# A minibinder meets a PadR regulator

Our starting design is a helical minibinder of 89 residues. It sits with its loops and neighbouring helices against the target, an archaeal DNA-binding transcriptional regulator of the PadR family.

The target: MYDLTKFQRDILYVIAGQDEPHGLAIKDELEEYYENEIHHGRLYPNLDEVVDKGLVEKGKVDRRTNYYTITARGQRELEARREWEDQYVGELLSSTE

The starting binder: SEEEEKKFLEELKEIFGKAKSPEELLKAVEEAFDKYEEVEPLEVLVEAVLESGNYKLFREMIEFYLKSPEYPADVFYEAGKKFEEIINQ

Predicted starting complex, target first:
Amino acid sequence: MYDLTKFQRDILYVIAGQDEPHGLAIKDELEEYYENEIHHGRLYPNLDEVVDKGLVEKGKVDRRTNYYTITARGQRELEARREWEDQYVGELLSSTE
Amino acid sequence: SEEEEKKFLEELKEIFGKAKSPEELLKAVEEAFDKYEEVEPLEVLVEAVLESGNYKLFREMIEFYLKSPEYPADVFYEAGKKFEEIINQ
Repeated sequence: MYDLTKFQRDILYVIAGQDEPHGLAIKDELEEYYENEIHHGRLYPNLDEVVDKGLVEKGKVDRRTNYYTITARGQRELEARREWEDQYVGELLSSTE
Repeated sequence: SEEEEKKFLEELKEIFGKAKSPEELLKAVEEAFDKYEEVEPLEVLVEAVLESGNYKLFREMIEFYLKSPEYPADVFYEAGKKFEEIINQ
């Protein structure tokens, strides 16, 4: 997680929260969050990087489109990130479950 | 089939010879993808570019695609990547 950009971390969260999203689904979710356009030339190289780091696995939806899933390693990295975050904001952000 | 794959390849090469802009090329290639639904498009597209020799127009098409938020198929990103791997070693 430390060696990821903010954009790559956000990609990880979106993939983990969606059910095997394709690139367009990931792009649309991030655009909604950022309230700004995301071009293919920013999105796809960053997807490839998190795949190359073993955090995400790439598969085929059809002959023109890939889908993405979080790996077991990616899941562990997200868990570690959440625990680290809770050290600082856990009490402040506490609510009933 | 091999026969459909060969027809797809030849149609793509013709498209590369006729298109006047990157956007026109992209649209024509997408239409050809839809016409040849049984053919795997990635390898045939890259082969068509290599055989046609129209590297400049292809690169311009890929650049247009990469700068756009609009086109959904990531096969164009993959084709551009594979093409550059082949010609740049």

Every structure and outcome here is a computed estimate, not a measurement.

Binder residues 33 to 41 gather around target Lys60, Arg63 and Arg64. The end of the binder's fourth helix meets target His39, His40 and Gly41, and its fifth helix runs past target Tyr44, Asp48 and Asn66. From here on, residues belong to the binder unless marked as the target's.

## The fifth helix and nearby loops

Which way, if any, would Y36L, Y71H and A73S move binding? Downward, the prediction says. Tyr36 and Tyr71 hydrogen-bond through their backbones to target Arg63 and His40 respectively, while Ala73 rests against target Arg64. Backbone bonds can survive a swap, so the old side chains may help shape these loops, but the variant has no reliable pose to check.

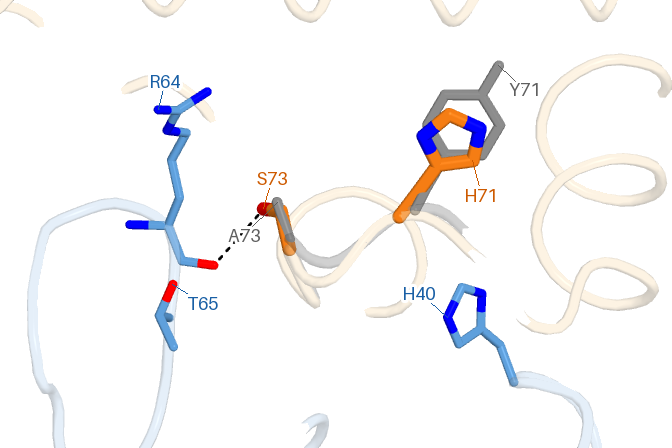
Y71H and A73S near target His40 and Arg64, with old side chains gray, new ones orange and target residues blue. The close-ups each come from a single predicted structure, whose polar contacts are dashed; the text counts only contacts that most of the models share.

Is it true that V39E, P69Y and D74L would leave binding unaffected? No, predicted binding drops steeply. Val39 only grazes the target and Pro69 leans on target His39, but Asp74 nestles against target Tyr44, Thr65 and Asn66, hydrogen-bonding to the last. Leucine's side chain cannot hydrogen-bond, which may be part of the cost.

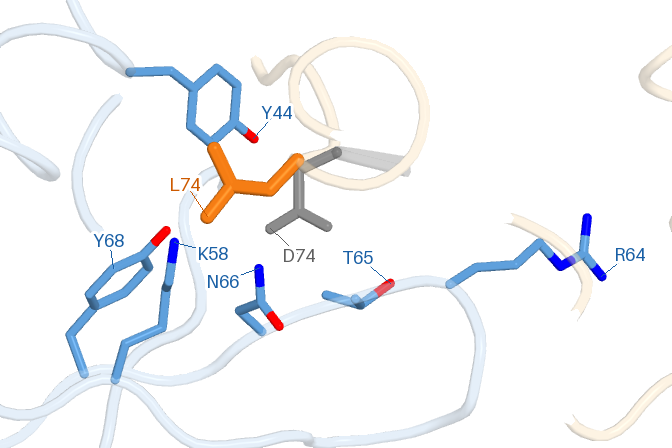
D74L, laid onto the earlier pose, among target Tyr44, Thr65 and Asn66.

Is the binder worse after E40Q and Y77M than the running best? Yes, it is predicted to bind worse. Glutamine lacks the charge behind Glu40's salt bridge to target Lys60. Methionine lacks both Tyr77's ring, which lies against target Tyr44 and Pro45, and the hydroxyl that can bond to target Asp48. Either loss could matter.

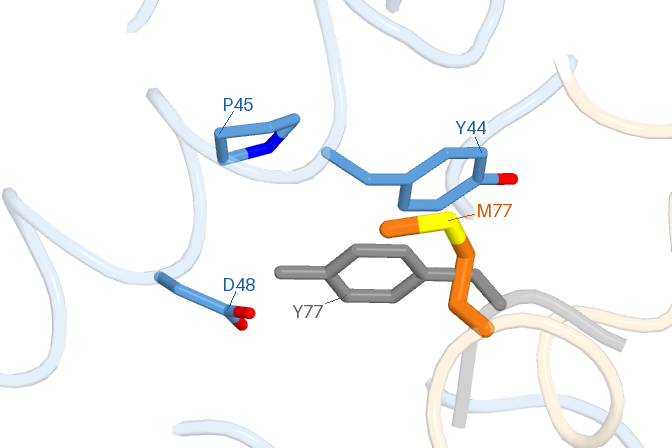
Y77M beside target Tyr44, Pro45 and Asp48.

May I ask whether Y71H, V75D and Y77M are bad news? Yes, modelled binding weakens. The ring at 77 disappears again, and Val75, which touches target Arg64, becomes an acid. That might look attractive beside an arginine, but no dependable pose emerges to show a pairing.

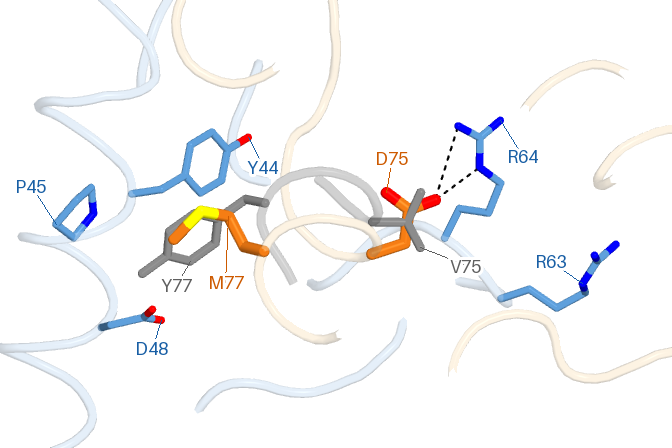
Y77M and V75D with target Tyr44, Asp48 and Arg64.

In what direction would P72H, A73D and Y77W move binding? Upward, by prediction, and this becomes the running best. His72 keeps proline's contact with target Leu24, while Asp73 adds a salt bridge to target Arg64. Trp77 preserves the packing against target Tyr44 and Pro45 and the hydrogen bond to target Asp48, as suits a broad ring with its own donor. Tyr65 and Asp74 gain contacts with target Tyr44, though some backbone bonds elsewhere go. The new charge and larger ring plausibly help, but neither is tested alone.

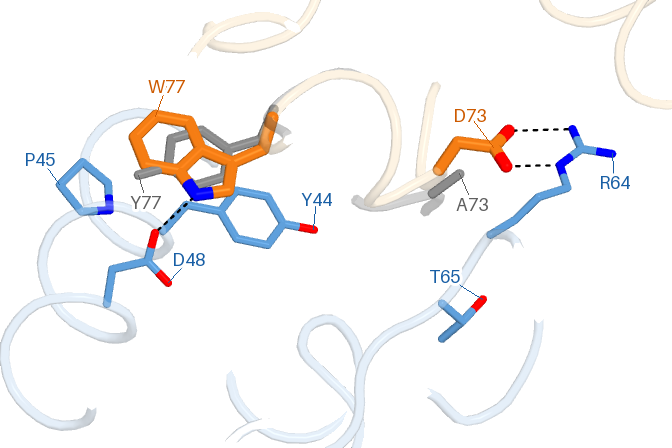
Y77W and A73D against target Tyr44, Pro45, Asp48 and Arg64.

Would E30V, F33P and D74F leave binding untouched? No, computed binding falls far. Glu30 is peripheral, but Phe33 lies against target Arg64, and proline may distort its helix. Phenylalanine at 74 also puts nonpolar bulk where aspartate bonds to target Tyr44 and the backbone of target Asn66.

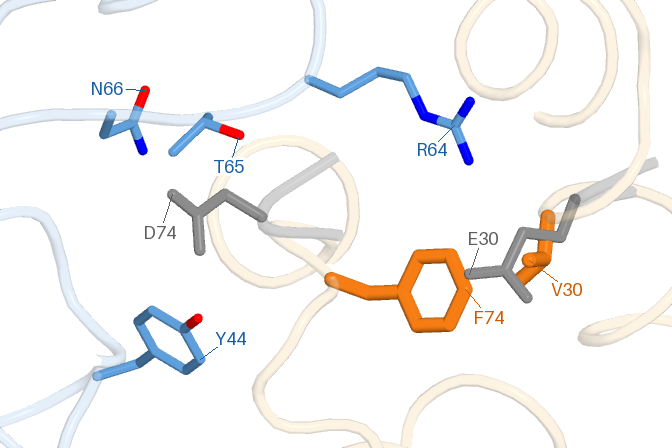
D74F and E30V, overlaid on the earlier pose, near target Tyr44, Arg64 and Asn66.

Do E40K, Y71F and D74N make a worse binder? Yes, a much worse one in the prediction. Tyr71 now hardly reaches target His40, so the charges are likelier culprits. Lys40 would face target Lys60, like against like, and Asn74 keeps aspartate's shape without its charge.

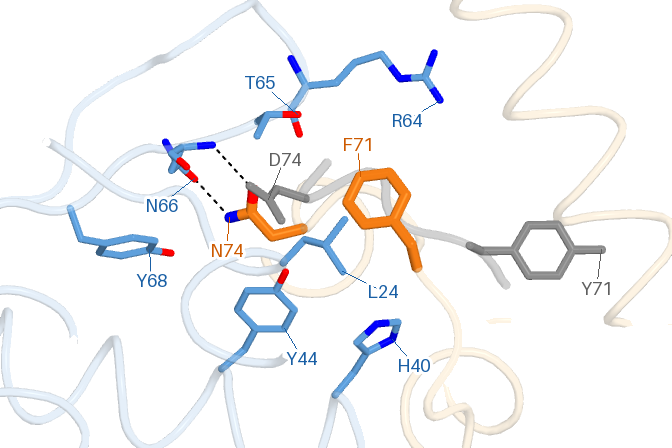
D74N and Y71F with target His40, Tyr44 and Asn66.

Are Y65D, D74N and E78K bad news? Yes, very bad for expected binding. Besides neutralizing Asp74, they remove the Tyr65 ring from target His40 and Tyr44 and reverse the charge that pairs Glu78 with target Lys58. Lysine might suit nearby target Asp48, but no trustworthy pose supports that idea.

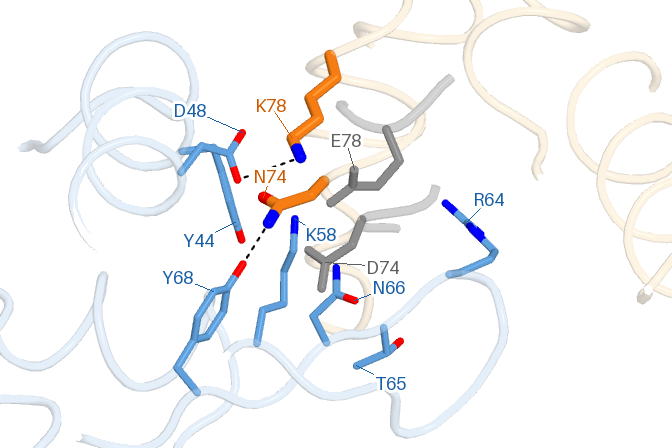
D74N and E78K near target Tyr44, Asp48, Lys58 and Asn66.

## Around the target's His40 and its arginine loop

Where would E30D, L66I and D73N send binding? Sharply downward, as modelled, however mild they look. Leu66 fits against target His40 and Gly41, bonding backbone to backbone, and isoleucine's branch near the main chain may disturb that fit. Asn73, meanwhile, cannot keep the salt bridge to target Arg64.

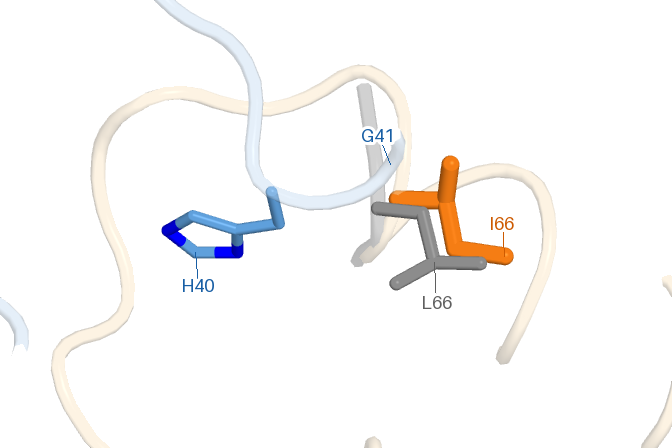
L66I beside target His40 and Gly41.

Is binding indifferent to D34Y and E40L? No, it is predicted to plunge. Asp34 pairs with target Arg64, and Glu40 with target Lys60. Both replacements are uncharged, presumably leaving this basic patch short of partners.

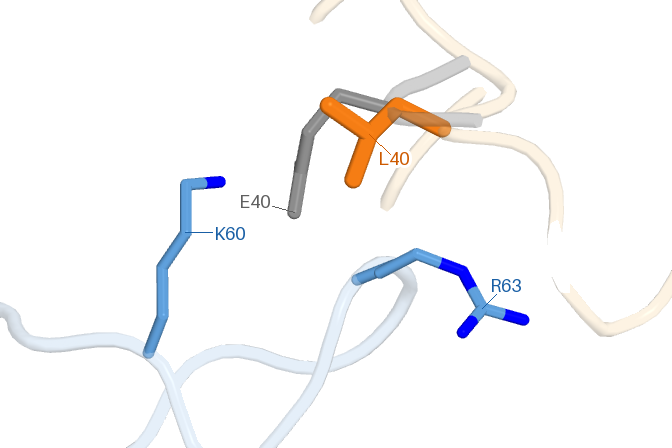
E40L next to target Lys60 and Arg63.

Is the binder worse for F33Q, D74Y and W77S? Yes, far worse by computation. Glutamine and serine give up the aromatic surfaces that meet target Arg64 and Tyr44 respectively, and tyrosine is probably too large for Asp74's niche. We cannot apportion the blame.

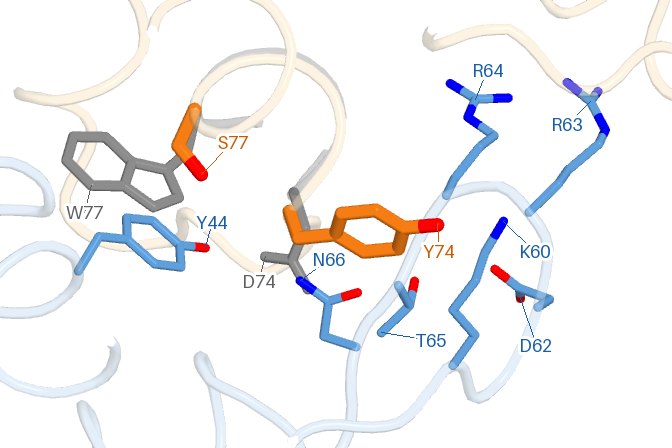
D74Y and W77S, placed on the earlier pose, near target Tyr44, Arg64 and Asn66.

Do E40K, L66E and E78I spell trouble? Yes, predicted binding suffers badly. Neither Lys40 nor Ile78 can keep the old salt bridges to target Lys60 and Lys58, and Glu66 brings a charge where leucine lay snugly against target His40 and Gly41.

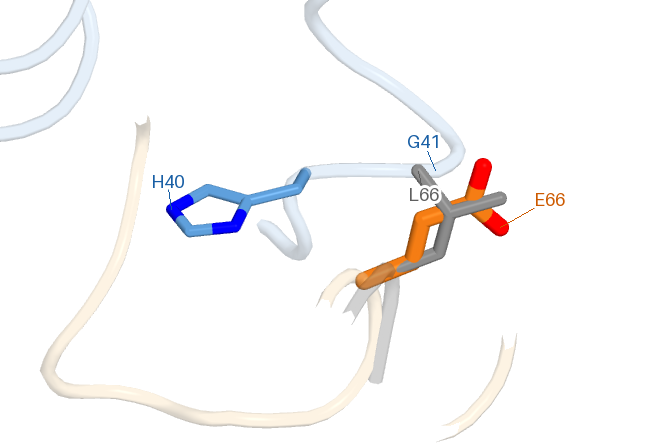
L66E, set onto the earlier pose, by target His40 and Gly41.

Which way would D34N, E37L and D73S push binding? Downward, in the prediction. Asn34 has no lasting target contact, Leu37 loses glutamate's backbone bond to target Arg63, and Ser73 bonds to the backbone of target Arg64. Nearby binder backbone bonds shift from target Arg63 to Arg64, apparently a poor substitute for the salt bridges from Asp34 and Asp73.

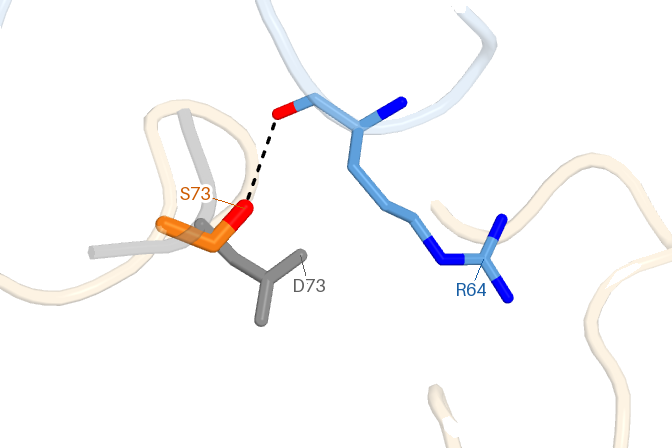
D73S beside target Arg64.

Is it true that E37M and E78Y would change nothing? No, modelled binding drops a long way. Glu37 holds target Arg63 through its backbone, which methionine could in principle do too. That casts suspicion on Glu78, whose salt bridge to target Lys58 and hydrogen bond to target Asn66 a bulky, neutral ring would struggle to replace.

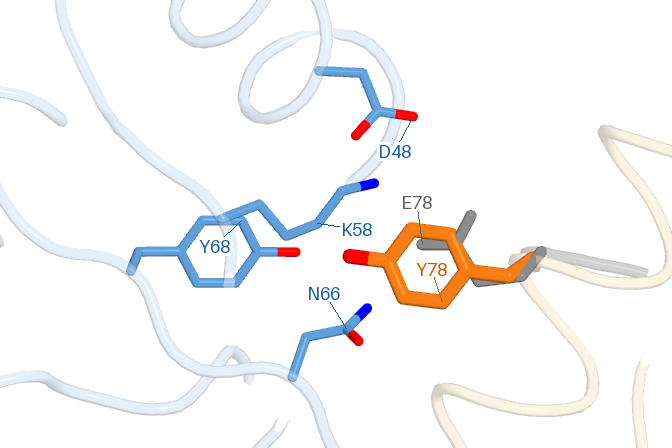
E78Y, superimposed on the earlier pose, among target Asp48, Lys58 and Asn66.

Do E37P, E40M and L66P leave us behind the running best? Yes, far behind in expected binding. Proline restricts the main chain, here at positions that use it to bond to target Arg63, His40 and Gly41. Met40 also forfeits the pairing with target Lys60.

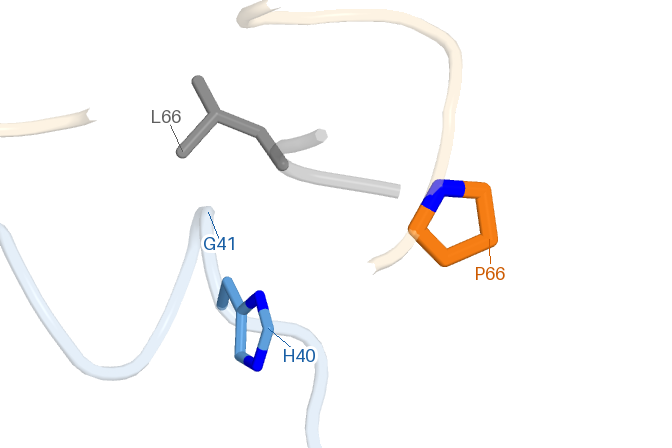
L66P, laid onto the earlier pose, at target His40 and Gly41.

## The second and fourth helices

May I ask whether E30A, Y36F and K67E are bad news? No, they are good news for predicted binding, and all are carried forward. Positions 30 and 36 still only brush the target's arginines, and Glu67 keeps lysine's backbone bond to target His39. The gains lie elsewhere: Pro69 and Tyr71 hydrogen-bond to target Lys27 and Arg64 respectively, and His72 reaches target Gly23. The loop may settle better, but the swapped residues' own contacts do not explain it.

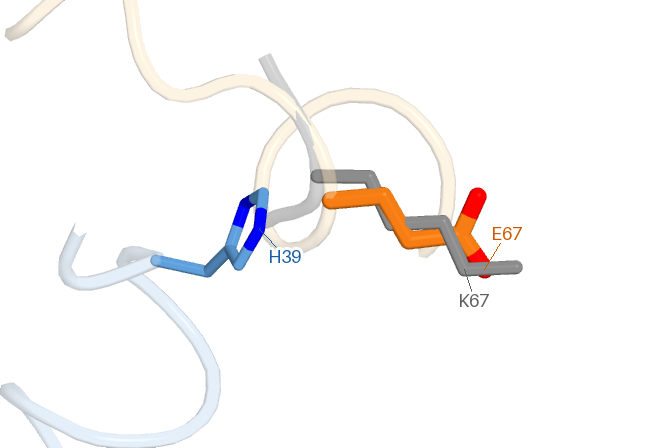
K67E beside target His39.

In what direction would F33Y, L66Y and Y71E take binding? Steeply downward, as computed. Tyr33 keeps phenylalanine's contacts, but Tyr66 holds only target Gly41, letting go of target His40. Glu71 loses tyrosine's hydrogen bonds and lies against target Leu24, near the like charge of target Asp28, while His72 shifts from target Gly23 and Leu24 to His40. This rearrangement seems the likely cost.

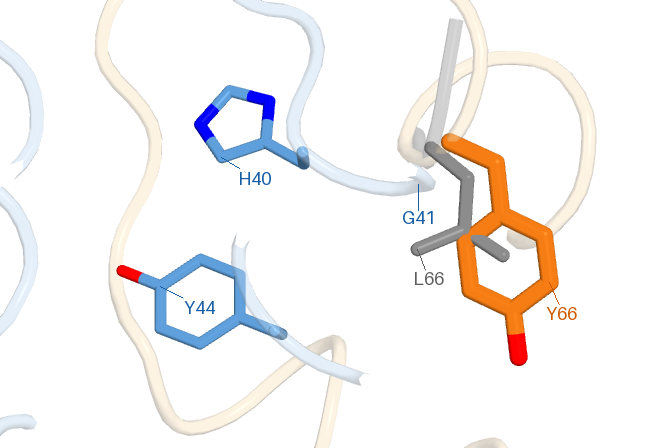
L66Y with target His40, Gly41 and Tyr44.

Would V29I and A30M leave binding unaffected? No, predicted binding rises, giving a new running best. Position 29 makes no steady target contact before or after, and Met30, like alanine, merely skims target Arg64. Leu66 gains contact with target Tyr44, while Ser68 and Pro69 lose contacts. Larger nonpolar side chains might firm up the binder, but the interface offers no clear explanation.

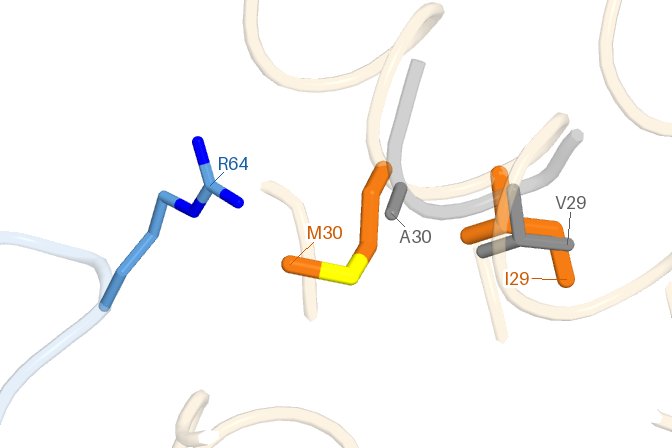
A30M and V29I near target Arg64.

## The whole interface

That variant is the best overall, predicted to bind far better than the start. It carries V29I, E30M (by way of alanine), Y36F, K67E, P72H, A73D and Y77W.

Its sequence: SEEEEKKFLEELKEIFGKAKSPEELLKAIMEAFDKFEEVEPLEVLVEAVLESGNYKLFREMIEFYLESPEYHDDVFWEAGKKFEEIINQ

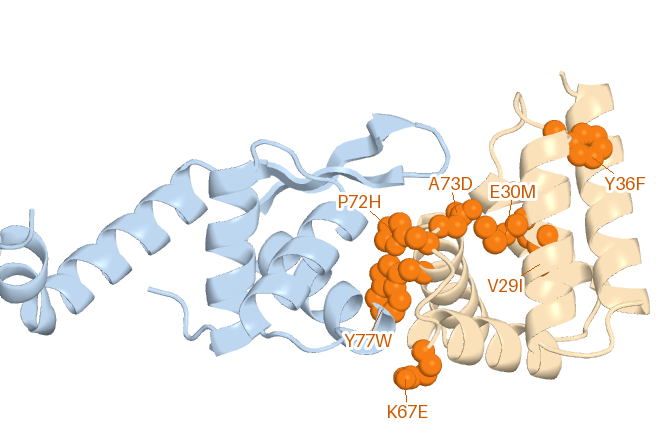
The final complex, with the target pale blue, the binder pale orange and side chains that differ from the start as orange spheres.

So what does this target want? Since the swaps always come in groups, each preference is an inference. The predictions favor acids facing its basic residues: Asp34 and Asp73 for target Arg64, Glu40 for target Lys60, and Glu78 for target Lys58. Around target Tyr44 they favor aromatic rings at 65 and 77 and a small, hydrogen-bonding aspartate at 74, with Lys81 pairing with target Asp48. They also favor leucine at 66 against target His40 and Gly41, and a ring at 33 against target Arg64.

What should we avoid? The predictions discourage neutralizing or reversing those acids, removing the ring at 77, and putting proline at 33, 37 or 66, where the backbone grips the target. Above all, they favor keeping Leu66 and Asp74: every variant that replaces either, even with a close relative, is predicted to bind far worse.